The starting design is a 63-residue helical minibinder that lies against the flagellar protein FlgN from Clostridia, mainly using its second and third helices. All structures and binding effects described here are computed predictions, and none has been measured.

Target: MQIDNIEEMKILLIEIEEVFTNLDDVKKDIENKICIKEAEQEDYLHELELAKLNGIEIMKVSNALIKTRKERRILKNKLELINTLKGYTDKYITKGIIADTKQAIQNINTLKSNQEAKEYTPRVVKGLKCAKKKKEE

Starting design: SRELRERLRRALEELRDRGIFSDPAFDKVVDAVFRTADEAGGPAGDALLESYIRVFEELLRQP

Modelled complex:
Amino acid sequence: MQIDNIEEMKILLIEIEEVFTNLDDVKKDIENKICIKEAEQEDYLHELELAKLNGIEIMKVSNALIKTRKERRILKNKLELINTLKGYTDKYITKGIIADTKQAIQNINTLKSNQEAKEYTPRVVKGLKCAKKKKEE
Amino acid sequence: SRELRERLRRALEELRDRGIFSDPAFDKVVDAVFRTADEAGGPAGDALLESYIRVFEELLRQP
């Protein structure tokens, strides 16, 4: 990425804004998945407690429990990283800053659109050909 | 083998002590796995004990 390129800077700003805007939803999704894995674990533990299982059936349930607990650990590790990032964003990246970032992106787009339209109002020099206003207003 | 049975019992006791297995689940699992191994007997019984040990010690490695 070339940091002296204004378009690339705008793209980075958009990506940063999207990360901050979506962080709560990503956290909620991971929390929901953890709840599901905790329910799976509970189901397997109740199967071991309540069902009449032979040793082979116990081994199958125990292997499923291992898998569920591994998946839950992966999700908990992800949640820890998300919470660490959220600690930073909650402190420094406020909703007001996010809204101002969105507005800055829009202002850049508006300025670029006006520049591409090539409309110019002379400030001091009179009679210039580039001053083409007031045709149809 | 007595060594395998002691190792299996120790793993199951740790699962109970860490709260992974409830007391009723521990009791049922202990009864079923040792009965299954006893019914197989000999080398087949020892192979089952080794398989159970592998599974339950892996479960203990999950925090």

The binder's F21, in a loop, rests on target L45 and L48. Helix 2 runs past target E49, G55 and I58, while helix 3 covers target M59, S62, L65 and I66. Near the binder's tail, E58 forms a salt bridge with target K70, and the backbone hydrogen bonds to target R69. Mutations always refer to the binder, and each variant is built on the running best.

If V30A were adopted, would it be worth keeping for binding purposes? Not especially; predicted binding barely changes. Neither valine nor alanine at this helix 2 position keeps steady contact with the target, so the trimming probably costs little. The starting design remains the running best.

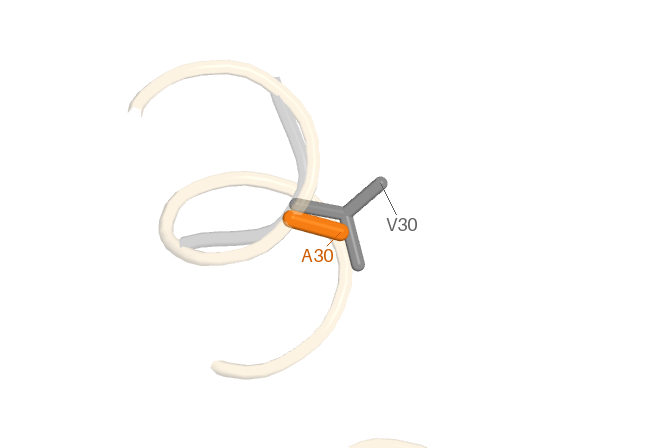
V30A has no target residue near enough to draw; close-ups show the old side chain in gray, the new in orange and target residues in blue. Each close-up shows one of several predicted models, with close polar atoms joined by dashes; only those that persist from model to model count as bonds in the text.

Rank S51G against the running best: which binds the target more strongly? Neither; they look equivalent in the prediction. Serine in helix 3 only grazes target M59, as does glycine, so there seems little to lose. S51 stays.

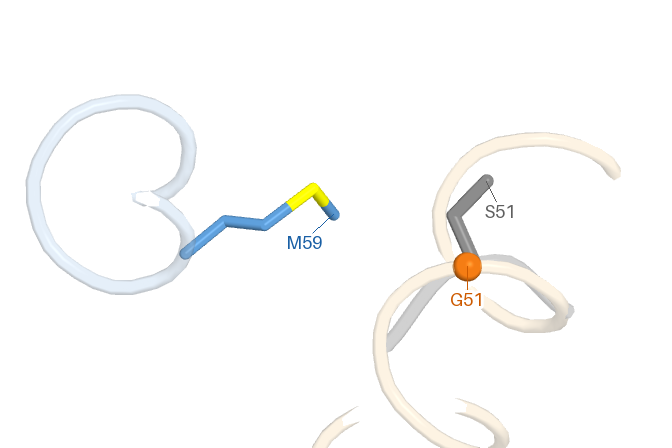
S51G beside target M59.

How is the thermodynamic favourability of binding affected by Q62S? It is predicted to go up. At the end of helix 3, glutamine leans on target R69 and K70. Serine gives up that packing but keeps the backbone hydrogen bond to R69 and adds one from its side chain, a plausible source of the gain. This variant becomes the running best.

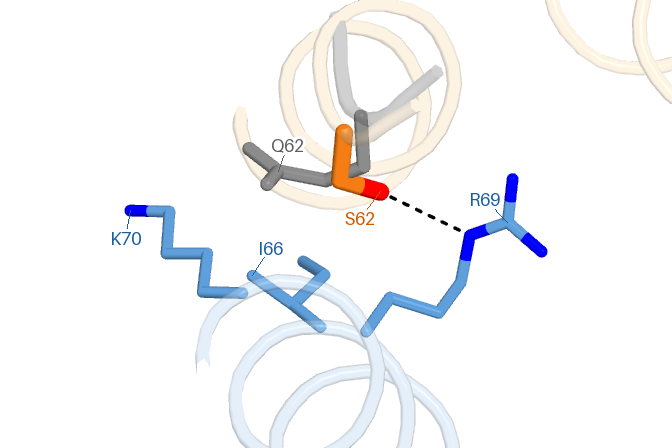
Q62S with target I66, R69 and K70.

Would K28R be worth keeping for binding purposes? Not especially; modelled binding hardly moves. Lysine in helix 2 lies against target E49 and hydrogen bonds to the backbone of E49 and L50, whereas arginine keeps only the bond to E49. Elsewhere, binder S22 gains a hydrogen bond to E49 and binder F21 loses touch with target L45, among other shifts that may cancel. The mutation is set aside.

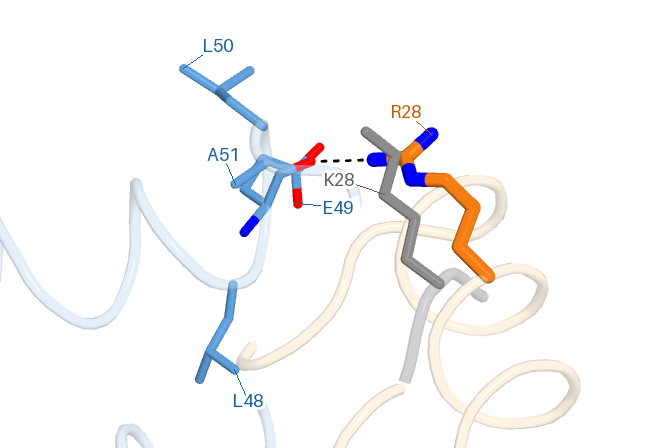
K28R with target L48, E49, L50 and A51.

Which binds more strongly, F21Y or the running best? The running best, by a wide predicted margin. The loop phenylalanine sits against target L45 and L48, and the tyrosine variant cannot be placed reliably. Its added hydroxyl may be hard to accommodate among leucine side chains, which offer no hydrogen-bond partner. F21 stays.

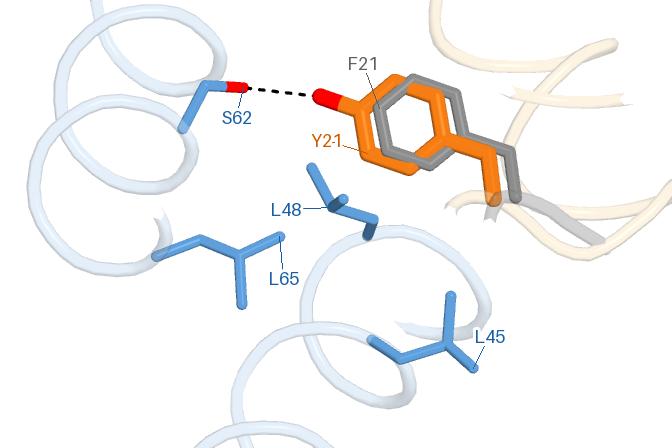
F21Y with target L45, L48, S62 and L65.

How does Y52N affect the favourability of binding? In the prediction, it is essentially unaffected. In the running best, this helix 3 tyrosine covers target G55 and M59 and hydrogen bonds to the G55 backbone. Asparagine merely brushes that patch, while binder S51 settles against M59, perhaps compensating. Y52 is retained.

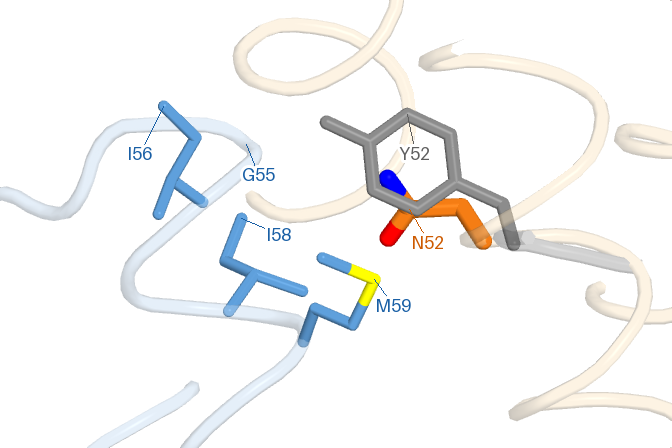
Y52N with target G55, I56, I58 and M59.

If V29E were adopted, would it be worth keeping? No, predicted binding declines sharply. Valine in helix 2 meets target I58, and with glutamate no dependable binding arrangement emerges. Burying a charge against a hydrophobic side chain is the likely penalty.

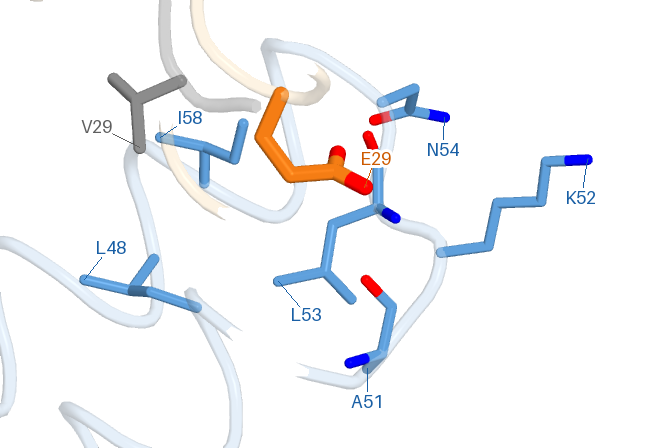
V29E, laid onto the earlier design's pose, near target L48, N54 and I58.

Rank V33Y against the running best: which binds more strongly? The running best is predicted to be far stronger. This helix 2 valine makes only glancing contact with target G55 and I58, yet tyrosine leaves the complex without a trustworthy model. A light contact need not mean spare room, and the ring may simply not fit.

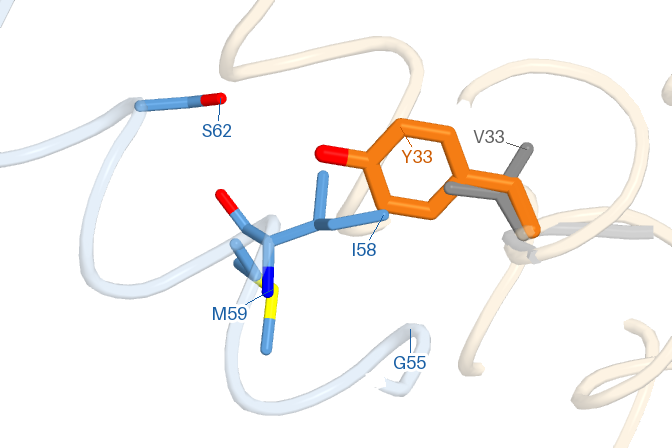
V33Y, laid onto the earlier design's pose, with target G55, I58, M59 and S62.

What does Y52Q do to the favourability of binding? It drops steeply in the prediction. Where tyrosine covers target G55 and M59, glutamine yields no reliable pose. The contacts do not explain why asparagine is tolerated and the slightly longer amide is not, so Y52 stays with that puzzle unresolved.

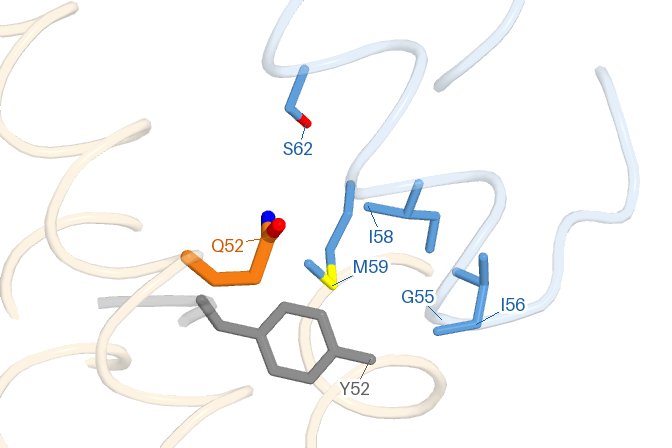
Y52Q with target G55, I56, I58, M59 and S62.

Would V55A be worth adopting? No, computed binding weakens greatly. The binder's valine in helix 3 nestles against target M59, S62 and N63, and the alanine variant finds no convincing placement. Removing the branched side chain probably leaves a gap in the middle of the interface.

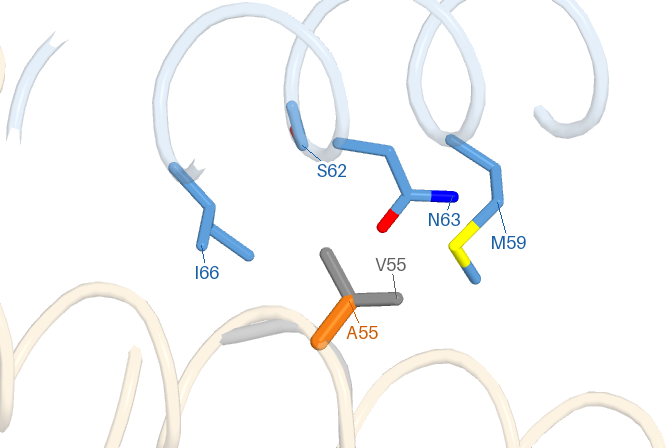
V55A with target M59, S62, N63 and I66.

Rank the combination Y52V, V55L and E58V against the running best: which is stronger? The running best, by far, according to the prediction. These helix 3 mutations remove the ring over target G55 and M59, enlarge the side chain facing target S62, and eliminate the salt bridge to target K70. The variant cannot be docked with confidence, and no single mutation can be assigned the blame.

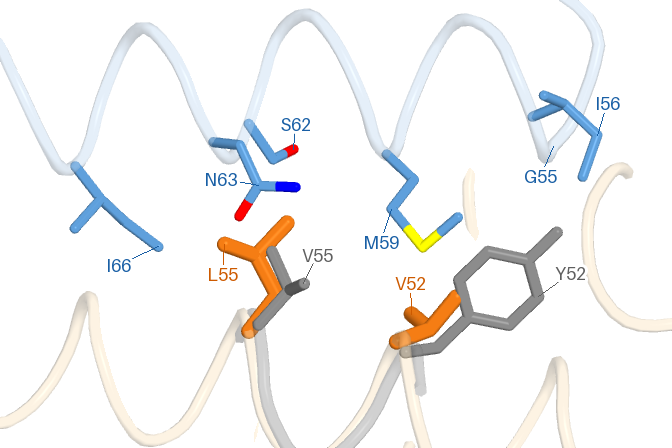
V55L and Y52V, laid onto the earlier design's pose, near target G55, M59, S62 and I66.

How is the favourability of binding affected by L59K? It is predicted to fall heavily. The helix 3 leucine lies against target L65 and I66, and lysine gives no credible pose. It would bring a positive charge into a greasy patch near target R69, which probably suits neither. L59 stays.

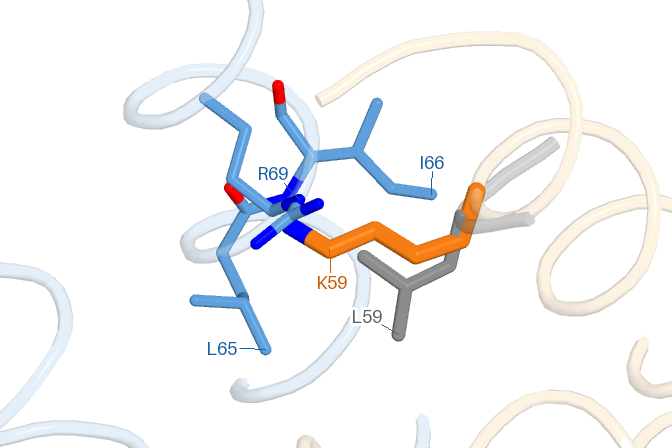
L59K, laid onto the earlier design's pose, with target L65, I66 and R69.

If Y52F were adopted, would it be worth keeping? Yes, predicted binding improves. Phenylalanine loses the hydrogen bond to the target G55 backbone but still covers G55 and M59, and binder A32 gains contact with target N54. The hydroxyl thus appears dispensable, and a plain ring may suit this largely nonpolar surface better. The running best now carries Q62S and Y52F.

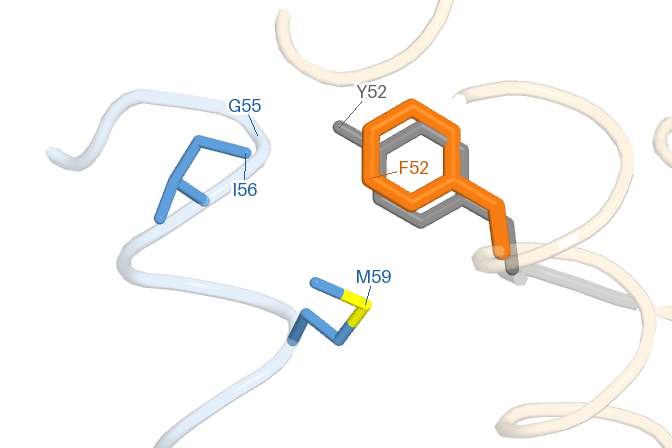
Y52F with target G55, I56 and M59.

Which binds more strongly, the running best or a variant with P24R, K28R and P63W? The variant appears stronger in the prediction. In helix 2, R24 rests on target E49, which proline only skimmed, and R28 hydrogen bonds to the backbone of target A51 as well as E49. At the tail, tryptophan trades proline's contact with target R73 for broad packing against target Q41, L45, L65 and R69, keeping the backbone bond to R69. Binder V33 also closes on target I58, while binder S62 loses its side-chain bond to R69.

Extra buried surface and positive charge near E49 could both help. K28R alone made little difference earlier, but the credit here cannot be divided. All three mutations join the running best.

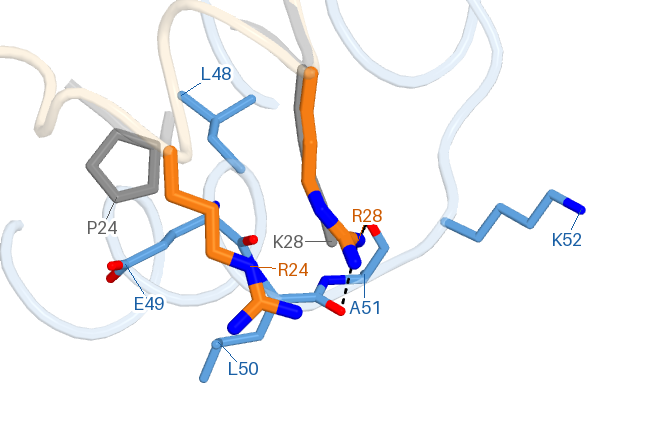
K28R and P24R with target L48, E49, L50, A51 and K52.

What happens to the favourability of binding with S62T? The computed effect is negligible. Like the binder's serine, threonine touches target R69 and bonds to it through the backbone. It also reaches target K70, but binder W63 loses its backbone bond to R69, possibly an even exchange. Serine stays.

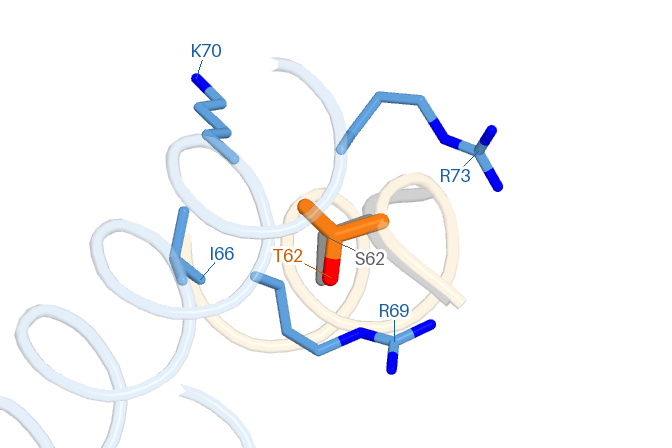
S62T with target I66, R69, K70 and R73.

Would A25D be worth keeping? No, predicted binding is far poorer. Alanine in helix 2 sits against target E49, so aspartate puts two negative charges together. Binder S22 and R24 lose their hold on E49, and binder F21 parts from target L45. Repulsion probably unsettles this region, outweighing a new contact between binder T36 and target I56.

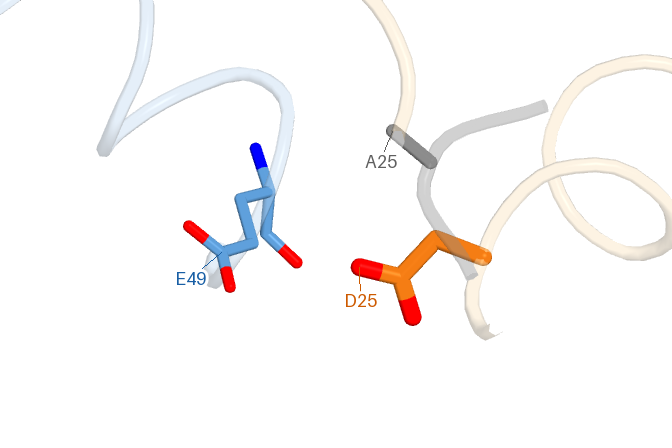
A25D beside target E49, with the old binder laid onto the new pose.

Rank R28T against the running best: which binds more strongly? Neither; the prediction puts them about level. Threonine gives up arginine's hydrogen bonds to the backbone of target E49 and A51 and only just reaches that region, while binder S51 gains contact with target M59. Those bonds seem to contribute little net benefit. R28 stays.

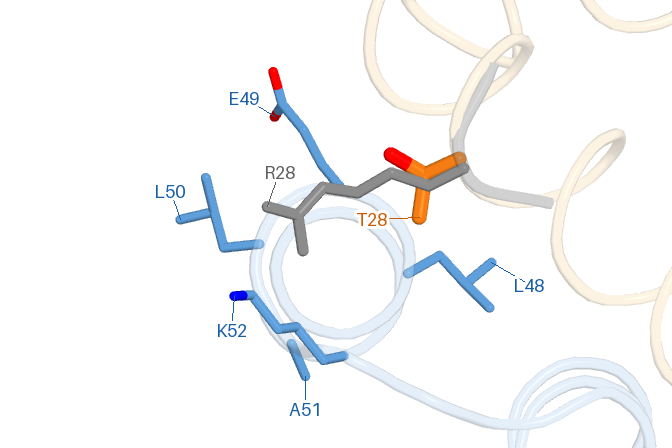
R28T with target L48, E49, L50, A51 and K52.

The best design overall carries P24R, K28R, Y52F, Q62S and P63W. It is predicted to bind far better than the starting design, with a confidently modelled interface.

Final design: SRELRERLRRALEELRDRGIFSDRAFDRVVDAVFRTADEAGGPAGDALLESFIRVFEELLRSW

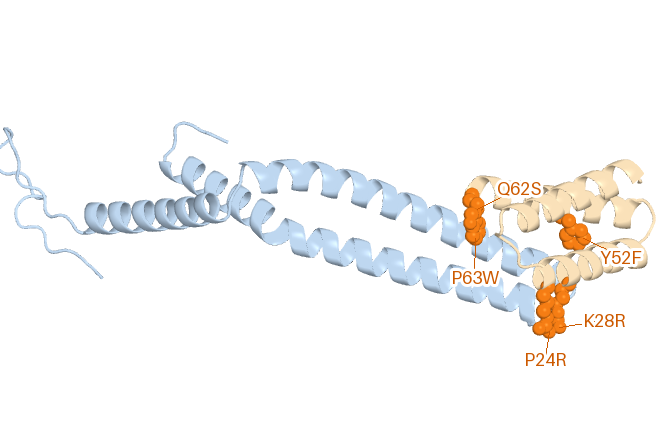
The whole final complex, with the target pale blue, the binder pale orange and side chains that differ from the start as orange spheres.

For this target, the predictions favor a closely fitted hydrophobic core: binder F21 on target L45 and L48, binder V29 and V33 on target I58, binder V55 against target M59 and S62, and binder L59 on target L65 and I66. Phenylalanine is the best residue tried at binder position 52, over target G55 and M59.

Around that core, they favor a small, uncharged residue at binder position 25 beside target E49, and serine or threonine at position 62 beside target R69. Binder R24, R28 and W63 are favored as a set, although position 28 is forgiving, as are 30 and 51. The changes to avoid are charge at binder positions 29 and 59, an acid at 25, tyrosine at 21 or 33, glutamine at 52 and shrinking the valine at 55.